Client: My target is a C2H2-type domain-containing protein from Methanosarcina, possibly just one domain of it, and my binder is a 64-residue minibinder.

Target: MFIKAHCPVCGTDVYHNIRLHALEHLHFEGEKEVCRYTVESIEVADTLTEEELVRNVLQGLERIIHDGIEVKVLAGILKENYGITGICCRELIERIQLELDMYCPDRKRLYFVDPEEPGEKESFC

Starting binder: GSLIEIVTVKLSRSGKDRIIRVLRSALSSDSVSSRKLRRILRFIVRALQASKGDDVVEAEEEVQ

Co-folded model of the target and the binder:
Amino acid sequence: MFIKAHCPVCGTDVYHNIRLHALEHLHFEGEKEVCRYTVESIEVADTLTEEELVRNVLQGLERIIHDGIEVKVLAGILKENYGITGICCRELIERIQLELDMYCPDRKRLYFVDPEEPGEKESFC
Amino acid sequence: GSLIEIVTVKLSRSGKDRIIRVLRSALSSDSVSSRKLRRILRFIVRALQASKGDDVVEAEEEVQ
Repeated sequence: MFIKAHCPVCGTDVYHNIRLHALEHLHFEGEKEVCRYTVESIEVADTLTEEELVRNVLQGLERIIHDGIEVKVLAGILKENYGITGICCRELIERIQLELDMYCPDRKRLYFVDPEEPGEKESFC
Repeated sequence: GSLIEIVTVKLSRSGKDRIIRVLRSALSSDSVSSRKLRRILRFIVRALQASKGDDVVEAEEEVQ
């Protein structure tokens, strides 16, 4: 999972890919349910700048974003593939929107605005 | 019902100081919004700081 952190040395934000391997064991001790978490390992696999993370995400979206993308679908990809949710997810969606020159007029779907769309054949019907 | 959560941390020698720095930095920001995950990460930091080398650290925390 990617966790955003502030680098105290350079003052920029970075994303750490933290790999946490844990076992969850559920059992009852009398009437009480006991959940035991055993953390087997934790490591920092990668550390990416926001630019590097965005480039990685855009590479994964290459085949599905040509006609735009629903915000919920993009948020789902960030959650499932990167473990990014909440405020960080919204900030990354805004960054991707700017990077690709897209806009969100209805708060539901990102659309391309540039002339790479097939000219003015886009009808409002 | 009640839920009791117990966190046990098994550690290796390498990467301890790096992991402590990274987790502290992450915990000082709002990027970890889950209260449960924040508690587990904070517990790992405390366990790593209390550890002398590559020892397995076991600690329990009850949550109702």

How does the binder sit?

Consultant: Its first strand pairs, backbone to backbone, with the target strand from E33 to V39. Its first helix lies against target H16, I18, I42 and V44, the following loop meets target K4, and its second helix touches target M1, Y37, V39 and I42. These structures and all the effects on binding are computed predictions, not measurements.

Client: Does R18E make it bind more tightly or more loosely?

Consultant: Neither; predicted binding is about the same, so R18 stays. This first-helix arginine rests on target V44, which glutamate only grazes, while binder I19 picks up target E43. The positive charge seems dispensable.

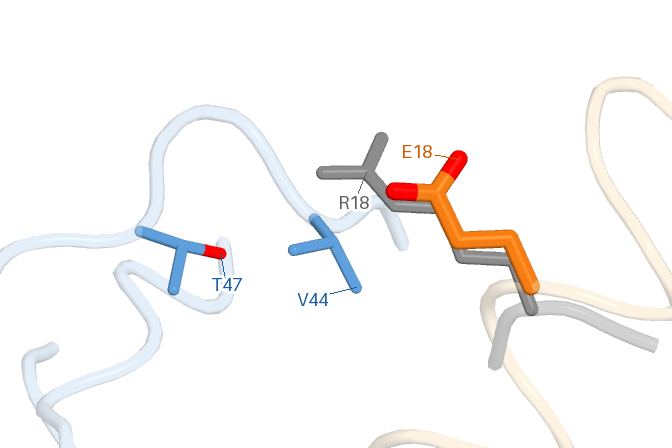
R18E near target V44 and T47, with the old side chain gray, the new one orange and target residues blue. Each close-up shows one of several predicted models, with close polar atoms joined by dashes; the description keeps to bonds found in a majority of the models.

Client: How would binding shift with V7I?

Consultant: It would probably strengthen, making this the best design so far. Both side chains only brush target Y37 from the first strand, but binder L11 now packs against target V39. The larger residue may help indirectly, by adjusting how the strand sits.

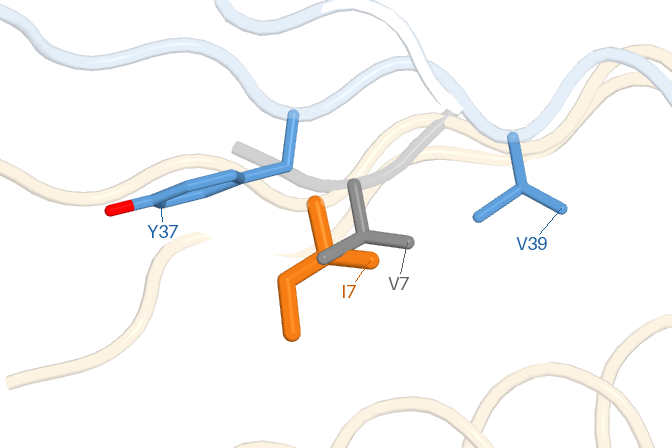
V7I beside target Y37 and V39.

Client: Is I6E bad news?

Consultant: Yes, predicted binding falls sharply, so I6 stays. It lies against target V34 and R36, its backbone bonded to C35 and Y37. Glutamate yields no reliable pose, presumably because this spot needs a nonpolar side chain.

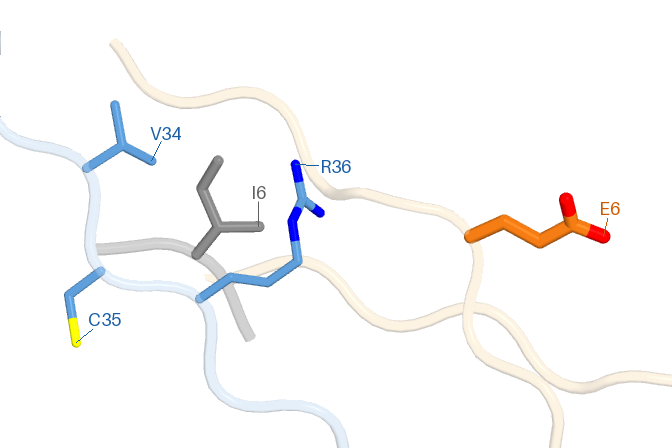
I6E laid onto the earlier pose, with target V34, C35 and R36.

Client: What's the outcome of I44V?

Consultant: No meaningful predicted shift, and it is not kept. Valine in the second helix reaches target V39 and I42 just as isoleucine does, so the extra carbon appears unnecessary.

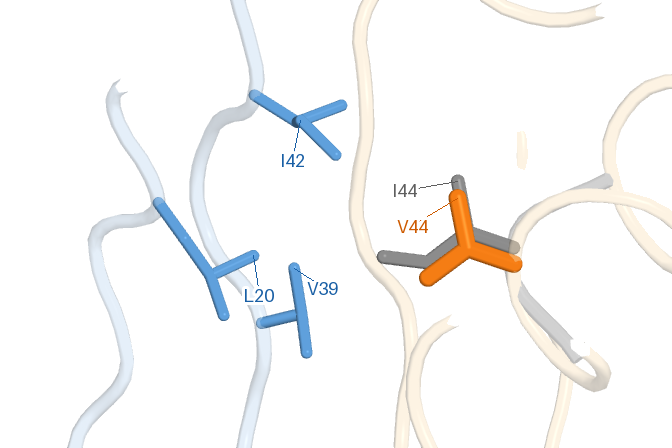
I44V with target L20, V39 and I42.

Client: Is the I6V variant tighter or looser?

Consultant: Looser, by prediction, so it is dropped. Its pose is uncertain. Valine does less harm than glutamate, but covering target V34 and R36 may take isoleucine's size as well as its nonpolar character.

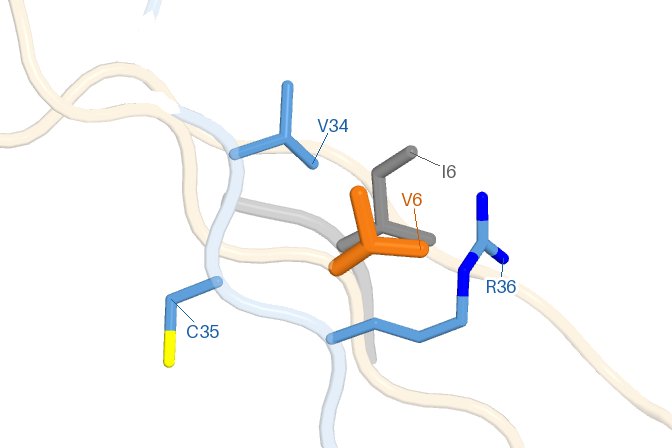
I6V with target V34, C35 and R36.

Client: What would S2T do?

Consultant: Binding would probably not move, so S2 remains. Serine skims target K32 and E33 near the strand's tip. Threonine forms a backbone hydrogen bond with E33, but binder K10 leaves target T38, perhaps an even trade.

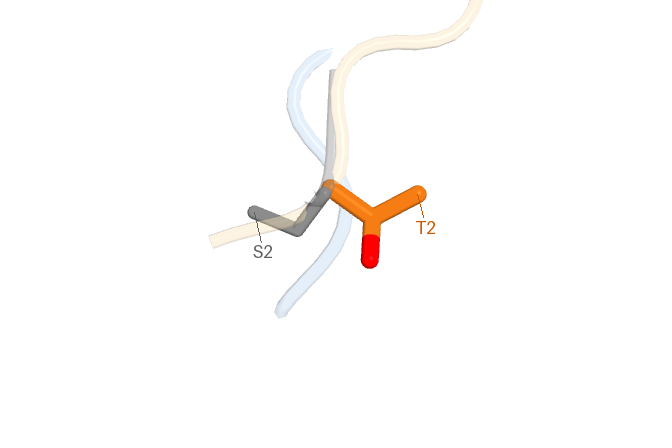
S2T, with no target residue close enough to draw.

Client: Does I40Y hurt?

Consultant: Yes, badly in the prediction, and it is discarded. This second-helix isoleucine lightly touches target L20 and V39. With tyrosine no dependable pose emerges, suggesting too little room for a ring.

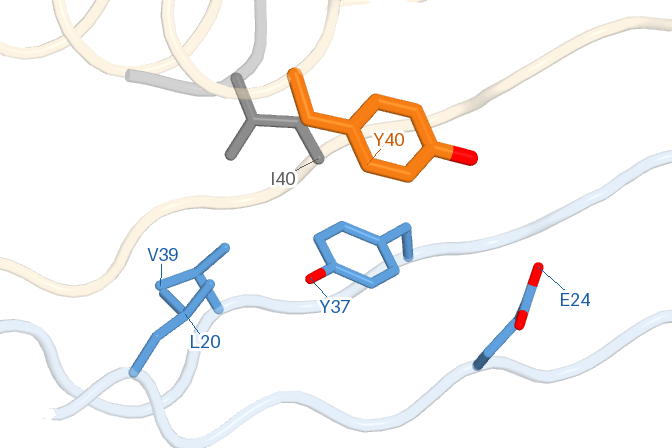
I40Y among target L20, E24, Y37 and V39.

Client: What comes of L41K?

Consultant: A large predicted reduction, so L41 stays. The leucine only grazes target I3 and I42, yet lysine leaves the pose unresolved. A charge may be costly in these nonpolar surroundings, or may disturb the binder's own core.

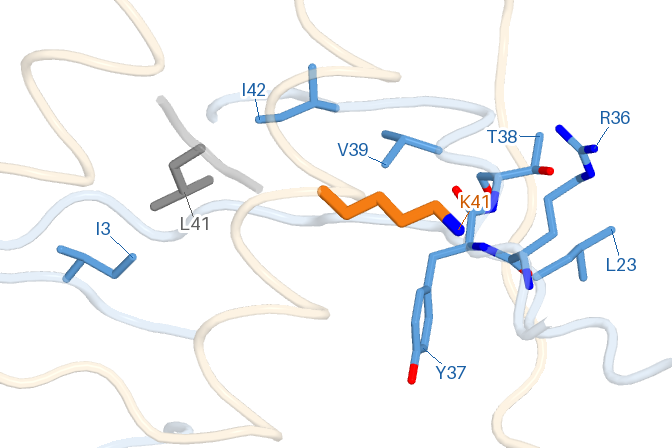
L41K laid onto the earlier pose, near target I3, V39 and I42.

Client: Does L11Y/S29N tighten or loosen binding?

Consultant: It is predicted to loosen it, and neither is kept. In a binder loop, L11 covers target V39 through I42, whereas tyrosine keeps only I42. In the first helix, asparagine trades serine's hydrogen bond to the target K4 backbone for contact with H6. Either loss could be responsible.

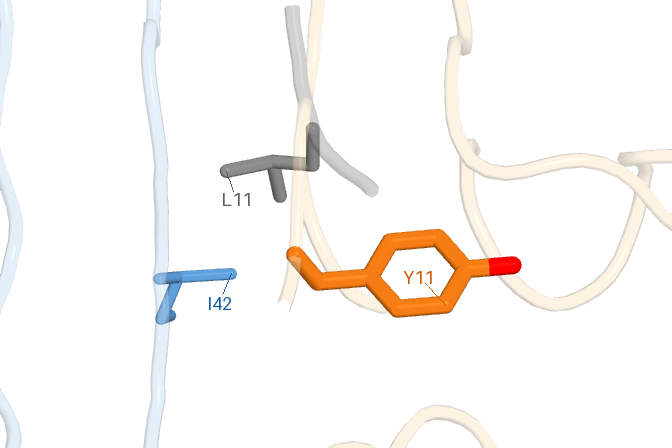
L11Y with target I42, the old binder laid onto the new pose.

Client: How would binding respond to E5L?

Consultant: It would likely strengthen, and E5L joins V7I in the best design so far. Both residues lie on target Y37, but leucine probably suits the aromatic face better. The strand pairing also shifts: binder S2 bonds to the backbone of target C35, and binder I4 leaves target K32 and E33 to pack on V34.

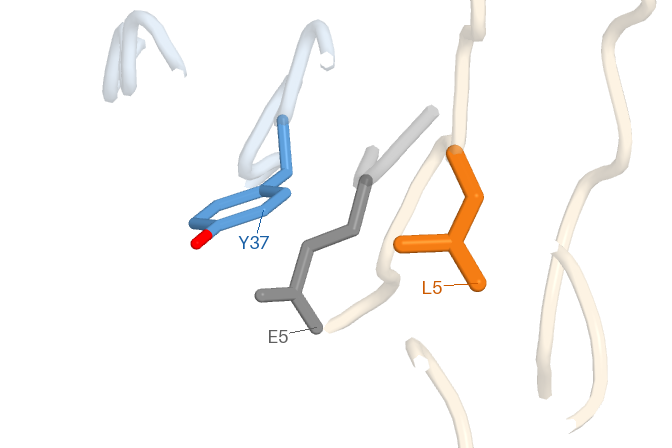
E5L with target Y37, the old binder laid onto the new pose.

Client: Is L23E harmful?

Consultant: Yes, severely by prediction, so it is dropped. This first-helix leucine sits at the edge of target I18 and I42. Glutamate gives no trustworthy pose, plausibly because it buries a charge.

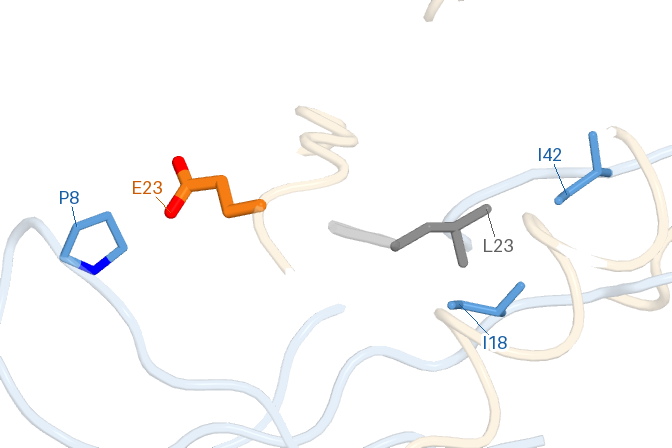
L23E laid onto the earlier pose, with target P8, I18 and I42.

Client: And the result of L23I?

Consultant: No real predicted change, so L23 stays. Isoleucine makes the same light contact with target I18 and I42. Nonpolar character seems to matter more here than exact shape.

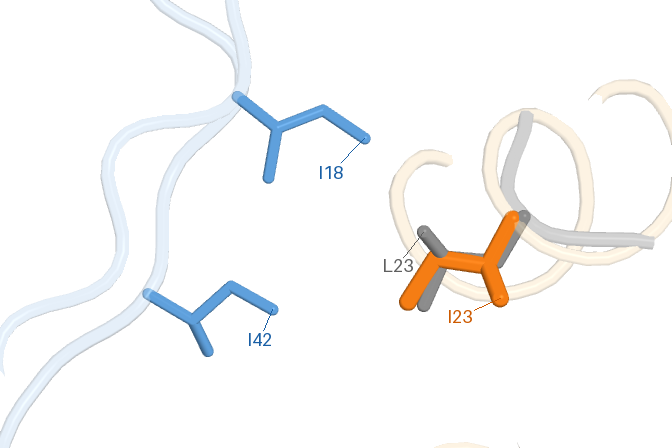
L23I beside target I18 and I42.

Client: Does S31I bind more or less tightly?

Consultant: Far less tightly, as modelled, and it is set aside. This loop serine nestles against target K4 and hydrogen-bonds to its backbone. Isoleucine has no hydroxyl and adds bulk, which may explain why no convincing pose appears.

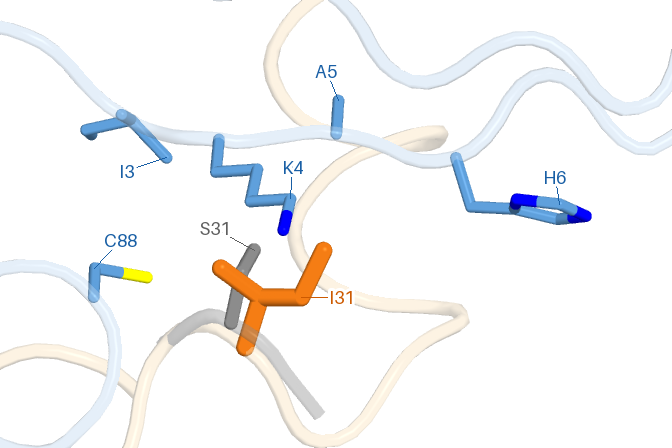
S31I near target I3, K4, A5 and H6.

Client: What would happen with R18V?

Consultant: Binding would likely weaken greatly, so R18 stays. Valine hardly reaches target V44, and binder L5 loses target Y37. The tolerated glutamate also hardly reaches V44, so valine's poor fit in helices is a possible cause.

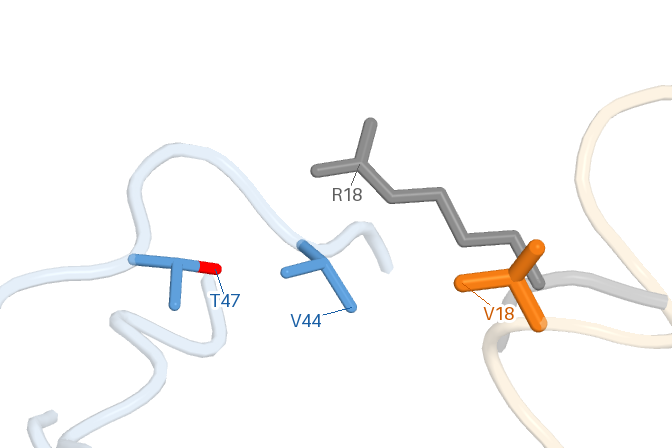
R18V near target V44 and T47.

Client: Is S29E bad for binding?

Consultant: No, it is a predicted gain and enters the best design so far. Serine by now only skims target K4. Glutamate lies against target A5 and H6 and hydrogen-bonds to the H6 backbone, apparently outweighing repulsion from target D13 nearby.

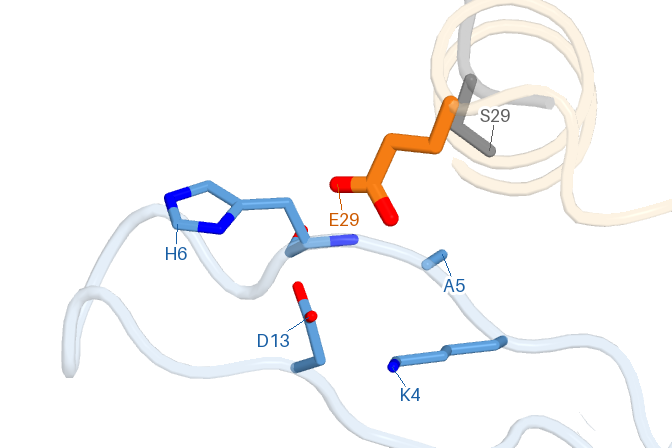
S29E with target K4, A5, H6 and D13.

Client: What's the effect of L3F?

Consultant: A steep predicted drop, so L3 remains. Leucine rests on target C35, and phenylalanine adds E33. Further along the strand, binder I4, I6 and V9 lose their packing on target R36, T38 and E40, respectively. The ring may push the strand out of place.

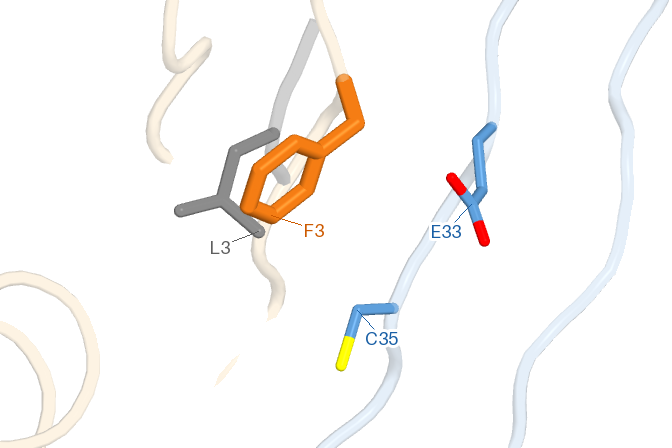
L3F with target E33 and C35, the old binder laid onto the new pose.

Client: Is V22I/D30G tighter or looser?

Consultant: Tighter in the prediction, and both go into the best design so far. In the first helix, isoleucine keeps valine's contact with target H16 and adds V44. In the loop, aspartate has no steady partner, while glycine brushes target I87. Better filling or a freer loop could help, but their shares cannot be separated.

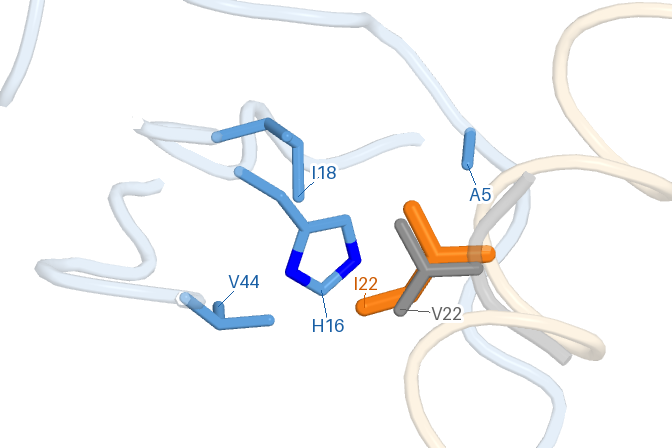
V22I with target A5, H16, I18 and V44.

Client: How would S31K change binding?

Consultant: It would probably weaken sharply, so S31 stays. Lysine forms a salt bridge with target D13, but gives up serine's hydrogen bond and brings a like charge near target K4. The first strand also slips toward its earlier pairing. As with isoleucine, losing the small hydroxyl side chain looks costly.

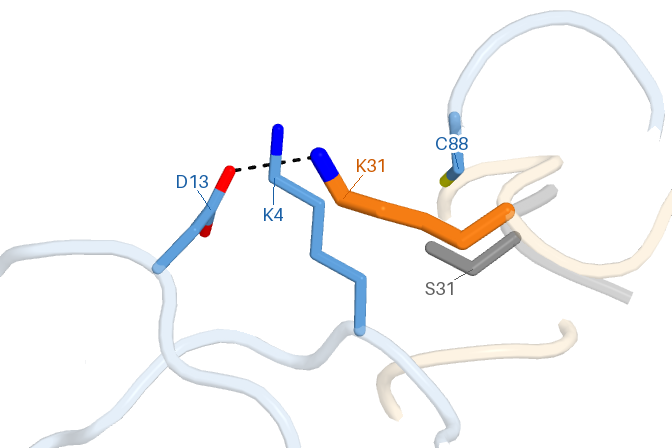
S31K with target K4, D13 and C88.

Client: Is I4E/I44M bad news?

Consultant: Yes, predicted binding is much weaker, and neither is kept. Glutamate retains the strand's backbone bonds and forms a salt bridge with target R36, but loses isoleucine's packing on V34. Methionine keeps target I42 and adds L20. Uncovering V34 is a plausible cause, though neither substitution is tested alone.

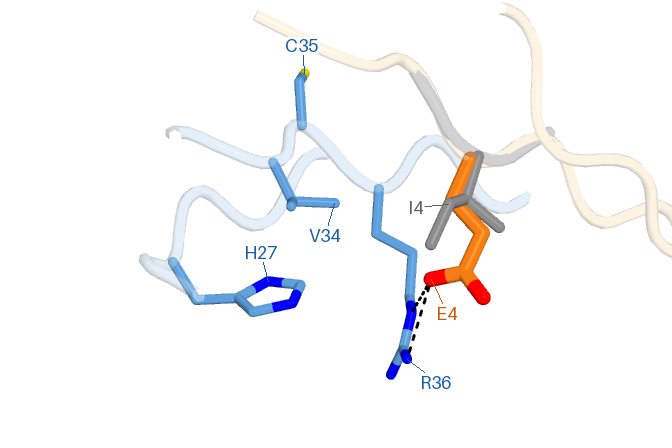
I4E with target H27, V34, C35 and R36.

Client: Which design is best overall, and what does this target want?

Consultant: The best carries E5L/V7I/V22I/S29E/D30G. It has a confidently modelled interface and is predicted to bind far better than the start.

Final binder: GSLILIITVKLSRSGKDRIIRILRSALSEGSVSSRKLRRILRFIVRALQASKGDDVVEAEEEVQ

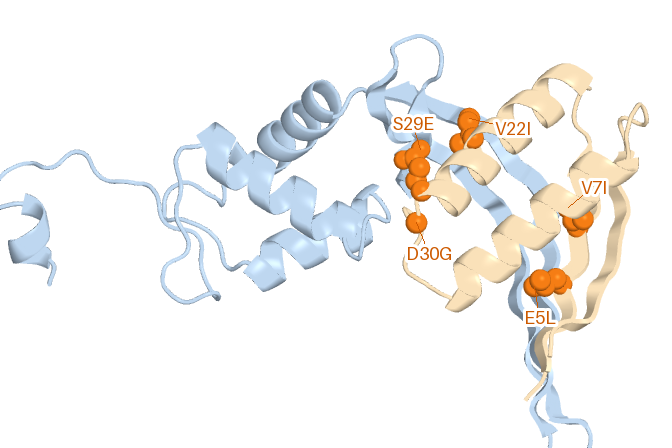
The final complex, with the target pale blue, the binder pale orange and side chains that differ from the start as orange spheres.

The predictions favor a strand paired along target E33 to V39 and lined with aliphatic side chains: binder L3 on target C35, I4 on V34 and R36, L5 on Y37, I6 on R36 and T38, and I7 on V39. Around target I42, they favor keeping binder positions 23, 40, 41 and 44 aliphatic, with some freedom of shape at 23 and 44. Binder I22, introduced together with G30, spans target H16 and V44. Along the target's K4 to H6 backbone, they favor hydrogen bonds from binder E29 and the small S31.

They disfavor charges at binder positions 6, 23 and 41, rings at 3 and 40, valine at 6 and 18, and bulk at 31. A new salt bridge is not enough for better predicted binding when packing or a hydrogen bond to the backbone is lost along the way.